# A minibinder against cellular retinoic acid-binding protein 1

Target, cellular retinoic acid-binding protein 1: MPNFAGTWKMRSSENFDELLKALGVNAMLRKVAVAAASKPHVEIRQDGDQFYIKTSTTVRTTEINFKVGEGFEEETVDGRKCRSLPTWENENKIHCTQTLLEGDGPKTYWTRELANDELILTFGADDVVCTRIYVRE

Starting minibinder: DKKEKLEILKFVIEALEEFLEEFESSGDDDDSAISMDESDRRQLVILIKFGAPTFLPESQASQFYSLTSKNITKKDIKRALKLFREYLKKQ

Predicted structure:
Amino acid sequence: MPNFAGTWKMRSSENFDELLKALGVNAMLRKVAVAAASKPHVEIRQDGDQFYIKTSTTVRTTEINFKVGEGFEEETVDGRKCRSLPTWENENKIHCTQTLLEGDGPKTYWTRELANDELILTFGADDVVCTRIYVRE
Amino acid sequence: DKKEKLEILKFVIEALEEFLEEFESSGDDDDSAISMDESDRRQLVILIKFGAPTFLPESQASQFYSLTSKNITKKDIKRALKLFREYLKKQ
Repeated sequence: MPNFAGTWKMRSSENFDELLKALGVNAMLRKVAVAAASKPHVEIRQDGDQFYIKTSTTVRTTEINFKVGEGFEEETVDGRKCRSLPTWENENKIHCTQTLLEGDGPKTYWTRELANDELILTFGADDVVCTRIYVRE
Repeated sequence: DKKEKLEILKFVIEALEEFLEEFESSGDDDDSAISMDESDRRQLVILIKFGAPTFLPESQASQFYSLTSKNITKKDIKRALKLFREYLKKQ
């Protein structure tokens, strides 16, 4: 049984600005978003398929609660309301598809995967992928 | 940390200033809905709704909670910008 639970700090981030650009985020807002998303800490609580995930930076805290296999509402990386459907891709990886509640835009998804005692978070928008790697605190 | 928070506020102010500069050439009055595409209006609203509760006291921030991409005006941008600049000055 995978164990995502614990506290995590980000070790690396690749392609976050490029992901936002693919989502149509203008340059003025991308500068703010990159700064606001820097140095996140993540707290995860897990009970079977039930997850609580709290992500905190200096200026922003977000919390999501979901059960794998059941849809829930959250925001895309660029702040648009969406319905997310998380599923187990394999025993160590959750894949989550997202559908915008209003309007149109690039297809988005995220994954959260445990590998070699690291938490690997990806955000995808069409063919652009941002990868953020976390280590246990 | 306070330095990181203030740096982000400076980026918010800069972003709002650049949005406003693009609109000043449009000729719209301050009370009119902003004549820009829906995506840019939505992003502007997100920026203000991020910044207001983050940097301003609740009594000032709450005036922005009803903003939407359909109702945002140049006056809203100017008001937000004024309040963010005042907060930064006091730091």

The site spans the target's helical stretch from Met28 to Ala36, neighboring loops bearing Asn26, Thr58 and Val59, and a polar patch around Arg60 and Arg80. Two binder helices lie across it. Every structure and binding outcome here comes from computation, not experiment.

Each step mutates the current lead, initially the starting design. Mutated residues are the binder's, and the partners they touch are the target's.

## Around the target's helices and loops

We begin with p.Phe19Tyr/p.Asp40Asn. Phe19 rests against Asn26 and Met28, while Asp40 only grazes Asn26. Predicted binding is about the same, so the lead stays. Both new residues hydrogen-bond to Asn26, perhaps merely replacing bonds it would make with water.

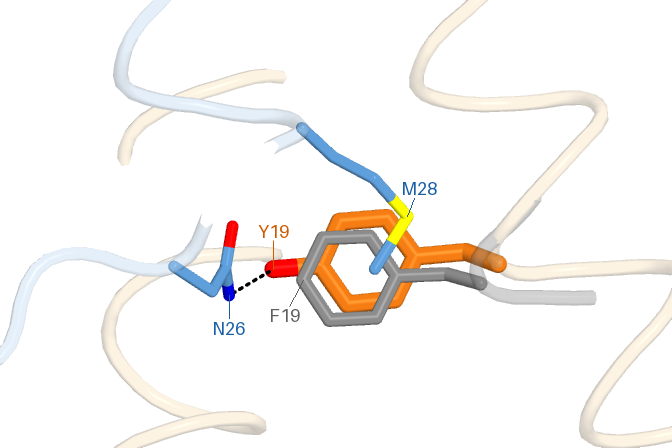
Here is p.Phe19Tyr near Asn26 and Met28, with the old side chain gray, the new one orange and target residues blue. These views use one predicted model apiece and draw its polar contacts as dashes; the text counts only contacts that most of the models share.

Next, p.Phe19Leu/p.Arg42Lys changes the same ring and an arginine that lies against Arg80 despite their shared charge. This design is predicted to bind more weakly. Neither replacement holds a steady contact. Leucine may lack the reach, and lysine lacks the flat guanidinium group that lets arginines stack.

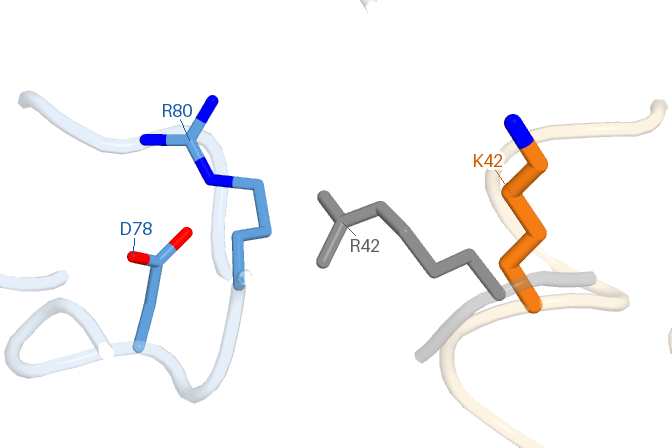
The p.Arg42Lys site, with target Asp78 and Arg80.

In p.Glu4Arg/p.Phe50Leu, Glu4 starts out hydrogen-bonded to Ser38 and Thr58, and Phe50 sits on Val32 and Val59. By the model, the variant is far less likely to bind. Arg4 keeps only the Ser38 bond, and Leu50 scarcely reaches either valine, suggesting an underfilled hydrophobic patch.

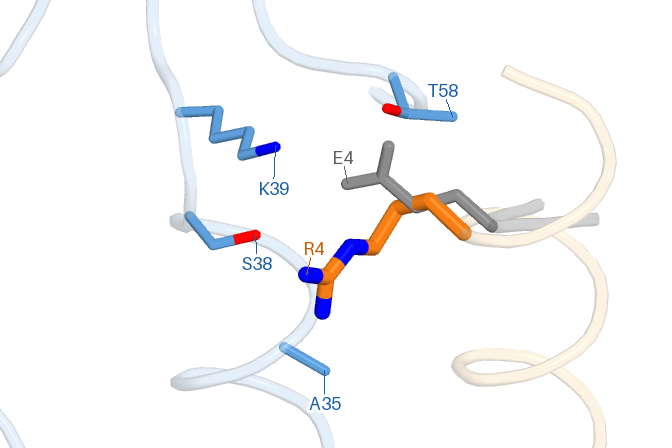
The p.Glu4Arg site, with target Ala35, Ser38, Lys39 and Thr58.

With p.Val12Ile/p.Phe50Ile, we change two residues that both touch Val32. The prediction is weaker binding. Ile12 keeps that contact, but Ile50 holds only Val59, so a short, branched side chain seems unable to span both valines.

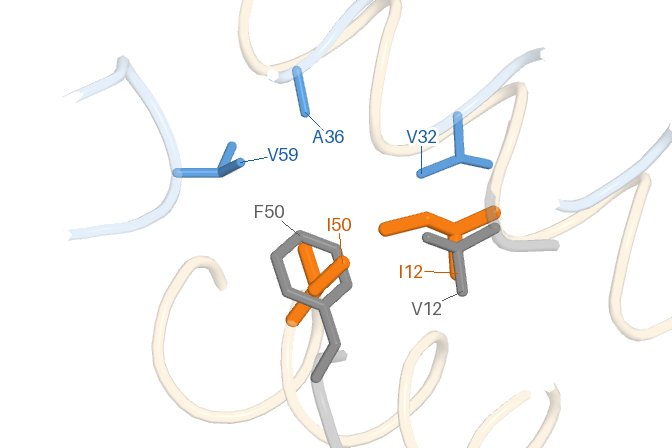
The p.Val12Ile/p.Phe50Ile sites, with target Val32, Ala36 and Val59.

Now consider p.Glu22Gln/p.Gln43Thr. Glu22 brushes Met28, whereas Gln43 hydrogen-bonds to the backbone of Gly24 and Asn26 and lies against Val25 and Leu29. The pair is predicted to bind more weakly. Gln22 has no steady partner, and Thr43 touches Asn26 and Leu29 without either backbone bond, probably because it is too short.

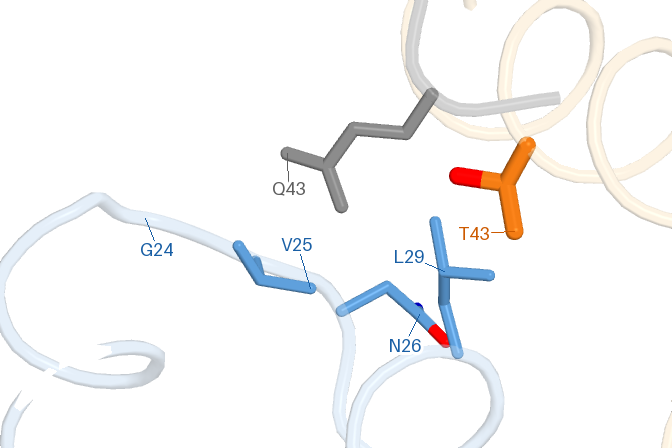
The p.Gln43Thr site, with target Gly24, Val25, Asn26 and Leu29.

## The polar patch and the interface center

In p.Glu18Ser/p.Ile46Tyr, Glu18 leans on Met28, and Ile46 just skims Asp78 and Gly79. This variant is predicted to bind more tightly and becomes the current lead. Ser18 largely lets go of Met28, while Tyr46 covers Gly79 and hydrogen-bonds to Arg60. Glycine leaves room for a ring, making tyrosine a plausible source of the gain, though the two mutations are not separated.

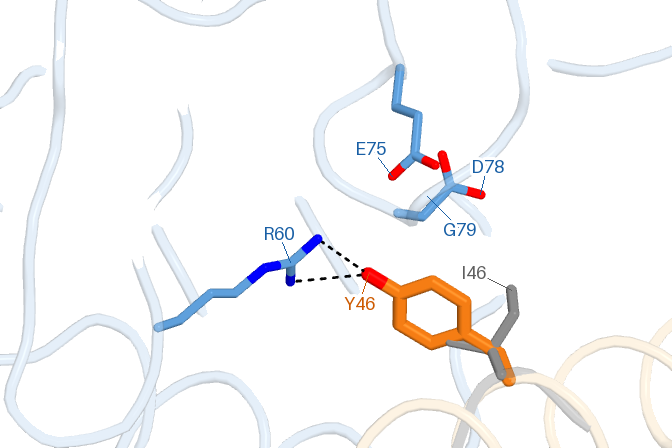
The p.Ile46Tyr site, with target Arg60, Glu75, Asp78 and Gly79.

From there, p.Glu14Tyr/p.Leu47Phe replaces a salt bridge partner of Lys31 and a leucine seated on Leu29 and Val32. Predicted binding is much weaker. Tyr14 touches Met28 instead of Lys31, and Phe47 adds Ala33, but the binder's Phe50 loses Val32. The lost charge pair or crowding by the new ring could be responsible.

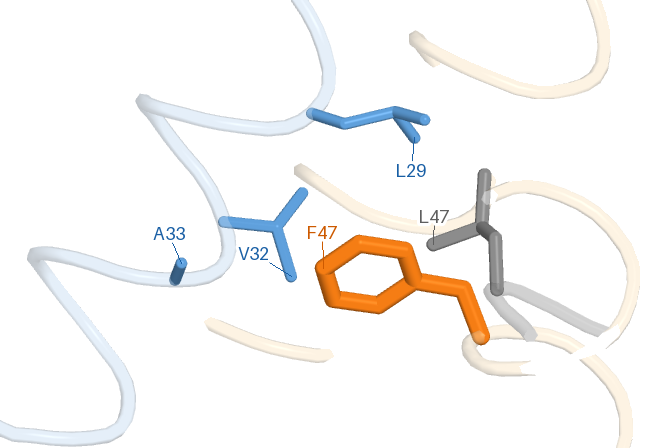
The p.Leu47Phe site, with target Leu29, Val32 and Ala33.

Both residues changed in p.Lys5Gln/p.Thr54Asp rest on Val59. The model makes this design much less likely to bind. Gln5 shifts to Thr58, while Asp54 stays against Val59, where shielding a charge from water is probably costly.

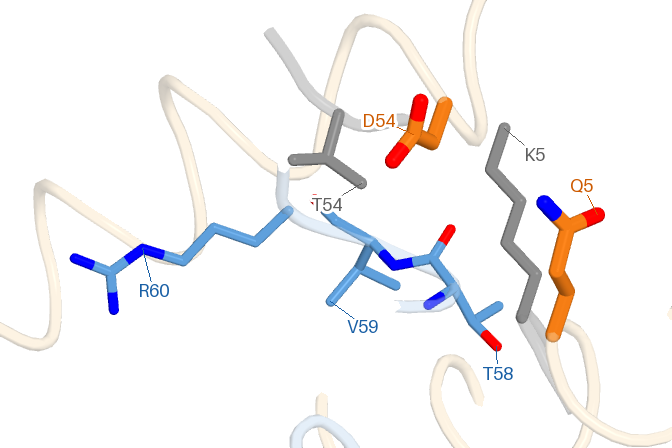
The p.Lys5Gln/p.Thr54Asp sites, with target Thr58, Val59 and Arg60.

Then comes p.Arg42Gln/p.Gln43Tyr, changing the Arg80 contact and the glutamine bonded to the Gly24 and Asn26 backbone. Binding is far less likely, by the model. It cannot place this variant with confidence, so there are no contacts to interpret. Tyrosine may simply not fit where glutamine meets the loop.

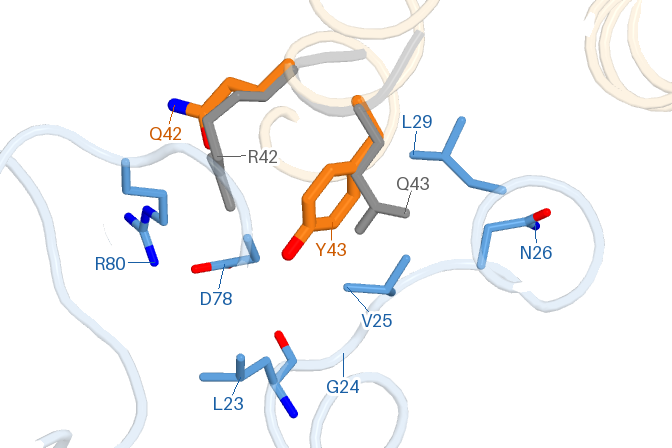
The p.Arg42Gln/p.Gln43Tyr variant laid onto the earlier design's pose, near target Gly24, Asn26, Leu29 and Arg80.

For p.Glu4Ala/p.Phe50Ile, recall that Phe50 spans the two valines. In this lead, Glu4 pairs with Lys39 as well as bonding to Ser38 and Thr58. The variant is predicted to bind far more weakly. Ala4 can make none of those bonds, and Ile50 leaves both valines for Arg60, so two anchors appear to go at once.

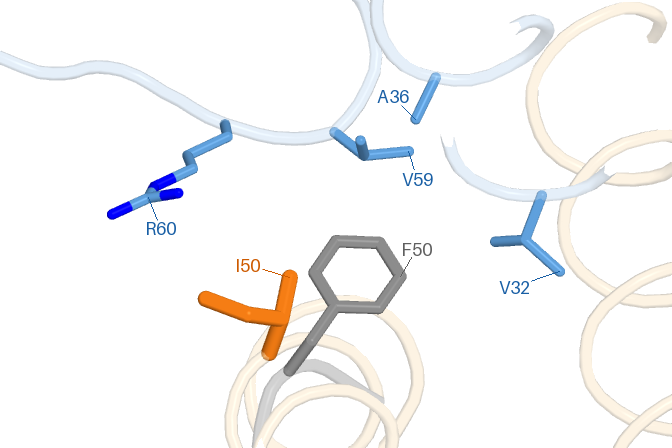
The p.Phe50Ile site, with target Val32, Ala36, Val59 and Arg60.

The step p.Arg42Asp/p.Phe50Leu puts an opposite charge at the position facing Arg80 and replaces the ring on the valines. Much weaker binding is predicted. Asp42 finds no steady partner, let alone a salt bridge, and Leu50 only grazes Val32. An opposite charge presumably offers little if it cannot reach.

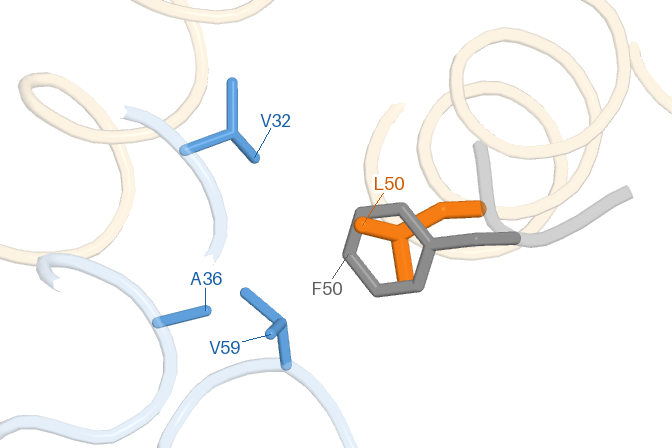
The p.Phe50Leu site, with target Val32, Ala36 and Val59.

With p.Glu14Leu/p.Leu47Gln, we revisit the Lys31 salt bridge and the leucine on Leu29 and Val32. The model finds binding far less likely. Leu14 merely brushes Met28, Gln47 sets a polar amide against the same hydrophobic pair, and the binder's Phe50 again loses Val32. Either mutation could account for the drop.

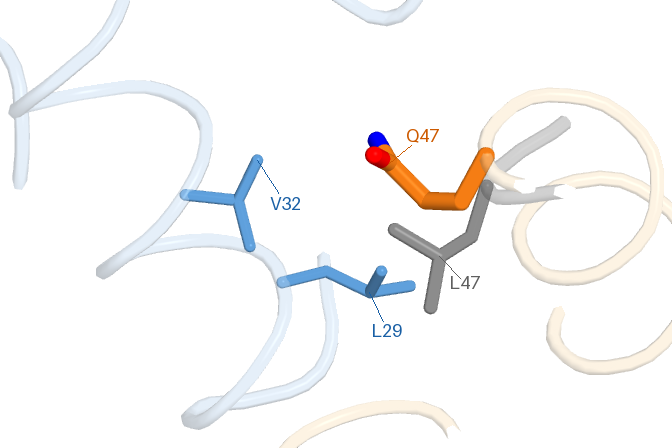
The p.Leu47Gln site, with target Leu29 and Val32.

In p.Lys5Phe/p.Tyr46Phe, Lys5 lies on Val59, and Tyr46 engages Arg60 and Gly79. This pair is predicted to bind much more weakly. Phe5 touches Thr58 and Val59, and Phe46 keeps Gly79 but has no hydroxyl for Arg60. That suggests the hydrogen bond matters, although the bulk at position 5 may also hurt.

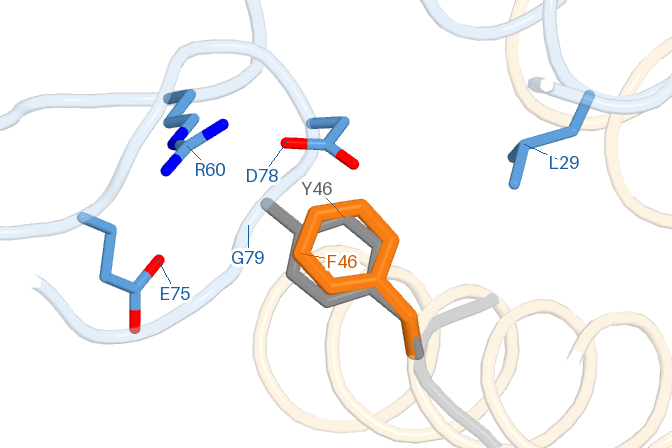
The p.Tyr46Phe site, with target Leu29, Arg60, Glu75, Asp78 and Gly79.

## Along Lys31, Ala35 and Val59

Next is p.Phe11Leu/p.Met36Gly. Phe11 covers Lys31, Val32 and Ala35, while Met36, in a binder loop, has no steady target contact. Tighter binding is predicted, and this becomes the current lead. Leu11 keeps Lys31 and Val32, and Gly36 stays clear of the target. The contacts do not explain the gain; leucine may fit more easily, or glycine may relax the loop.

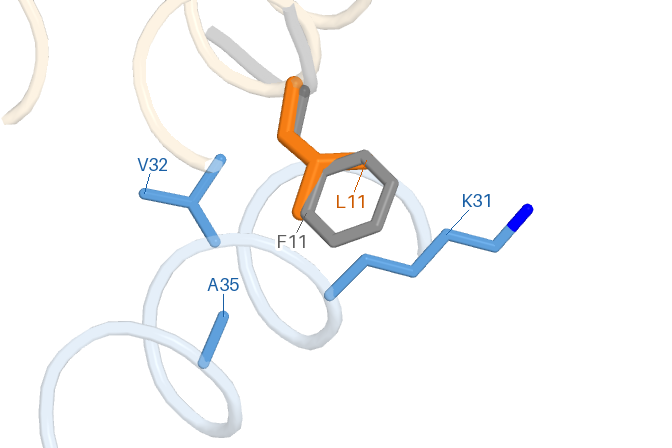
The p.Phe11Leu site, with target Lys31, Val32 and Ala35.

In p.Ile8Leu/p.Thr54Gln, Ile8 sits between Ala35 and Val59, and Thr54 also touches Val59. The result is far less likely to bind, by the model. Yet Leu8 adds Val32 and Ala36, and Gln54 bonds to the Val59 backbone. These extra contacts leave the drop unexplained, though strained packing is possible.

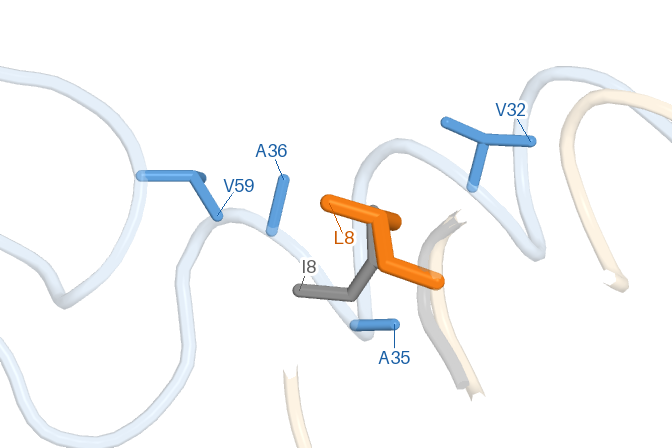
The p.Ile8Leu site, with target Val32, Ala35, Ala36 and Val59.

We turn to p.Glu14Pro/p.Arg42Gln. In this lead Glu14 only skims Met28, and Arg42 still meets Arg80. The design is predicted to bind more weakly. Pro14 also skims Met28, Gln42 has no steady partner, and the binder's Leu11 and Phe19 lose Lys31 and Asn26, respectively. Proline may distort the helix, compounding the loss at Arg80.

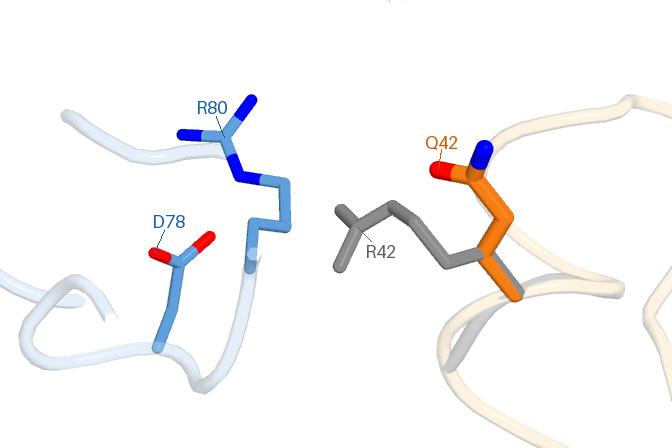
The p.Arg42Gln site, with target Asp78 and Arg80.

With p.Leu11Lys/p.Phe50Trp, we change the leucine on Lys31 and Val32 and the ring across the valines. Predicted binding is essentially unchanged, and the lead stays. Lys11 touches Val32 and Ala35, while Trp50 keeps both valines and bonds to the Val59 backbone. A larger ring seems tolerated, although opposing effects could be canceling.

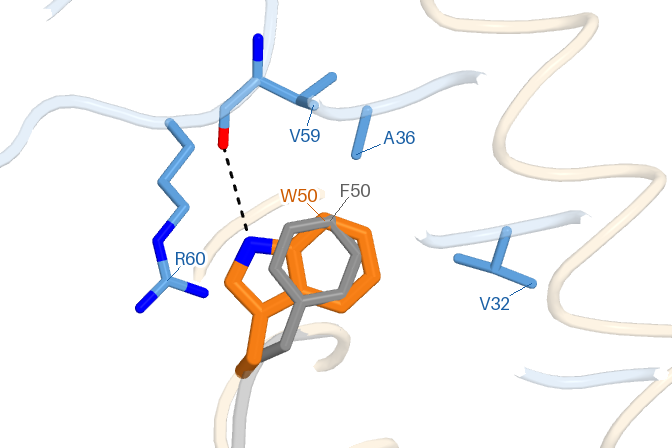
The p.Phe50Trp site, with target Val32, Ala36, Val59 and Arg60.

The step p.Ile8Glu/p.Phe50Tyr changes two neighbors of Val59, which also touch Ala35 and Val32, respectively. Far weaker binding is predicted. Glu8 leaves Val59 and bonds to Thr58, Tyr50 loses Val32, and the binder's Glu4 trades its hydrogen bonds for a salt bridge to Lys39. Polar groups probably disrupt this hydrophobic patch.

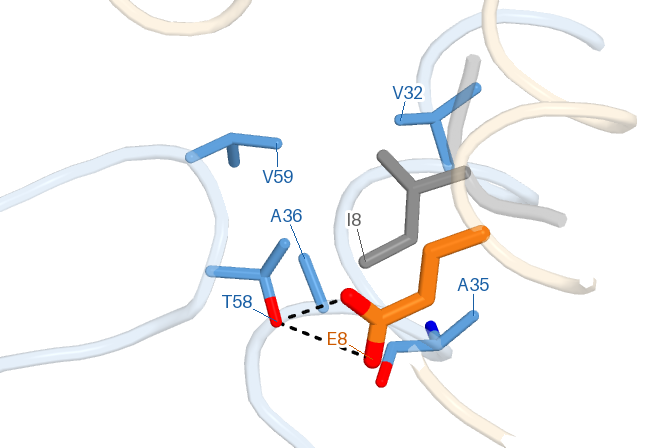
The p.Ile8Glu site, with target Val32, Ala35, Ala36, Thr58 and Val59.

## What this target wants

The best design carries p.Phe11Leu/p.Glu18Ser/p.Met36Gly/p.Ile46Tyr. It has a confidently modelled interface and is predicted to bind more tightly than the start.

Its sequence: DKKEKLEILKLVIEALESFLEEFESSGDDDDSAISGDESDRRQLVYLIKFGAPTFLPESQASQFYSLTSKNITKKDIKRALKLFREYLKKQ

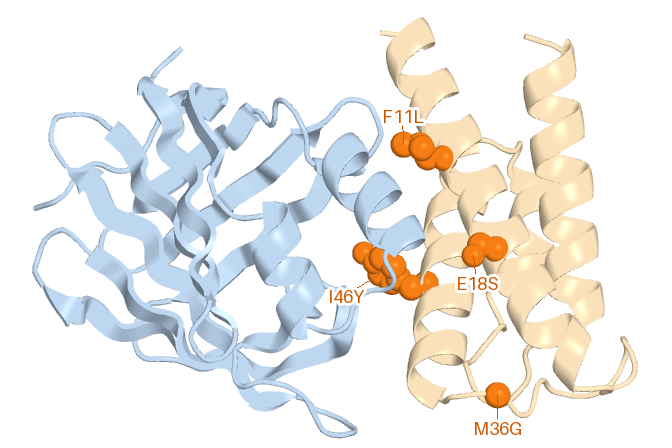
The final complex, with the target pale blue, the binder pale orange and side chains that differ from the start as orange spheres.

Because mutations come in pairs, preferences at single positions remain inferences. The predictions favor a hydrophobic center, with the binder's Ile8, Leu11, Val12, Leu47 and Phe50 covering the target's Leu29, Val32, Ala35 and Val59. Position 50 appears to need a ring spanning both valines: phenylalanine, or possibly tryptophan. Nearby, they favor keeping the binder's Lys5 and Thr54 against Val59.

Around that center, they favor polar side chains with the right reach: Glu4 to the target's Ser38 and Thr58, Gln43 to its Gly24 and Asn26 backbone, Tyr46 to its Arg60, and Arg42 against its Arg80 despite the like charge. Position 19 accepts phenylalanine or tyrosine beside the target's Asn26.

The predictions disfavor shortening these anchors, placing acids against Val59, making position 47 bulkier or polar, and putting proline in the first helix. Extra contacts alone do not ensure tighter predicted binding.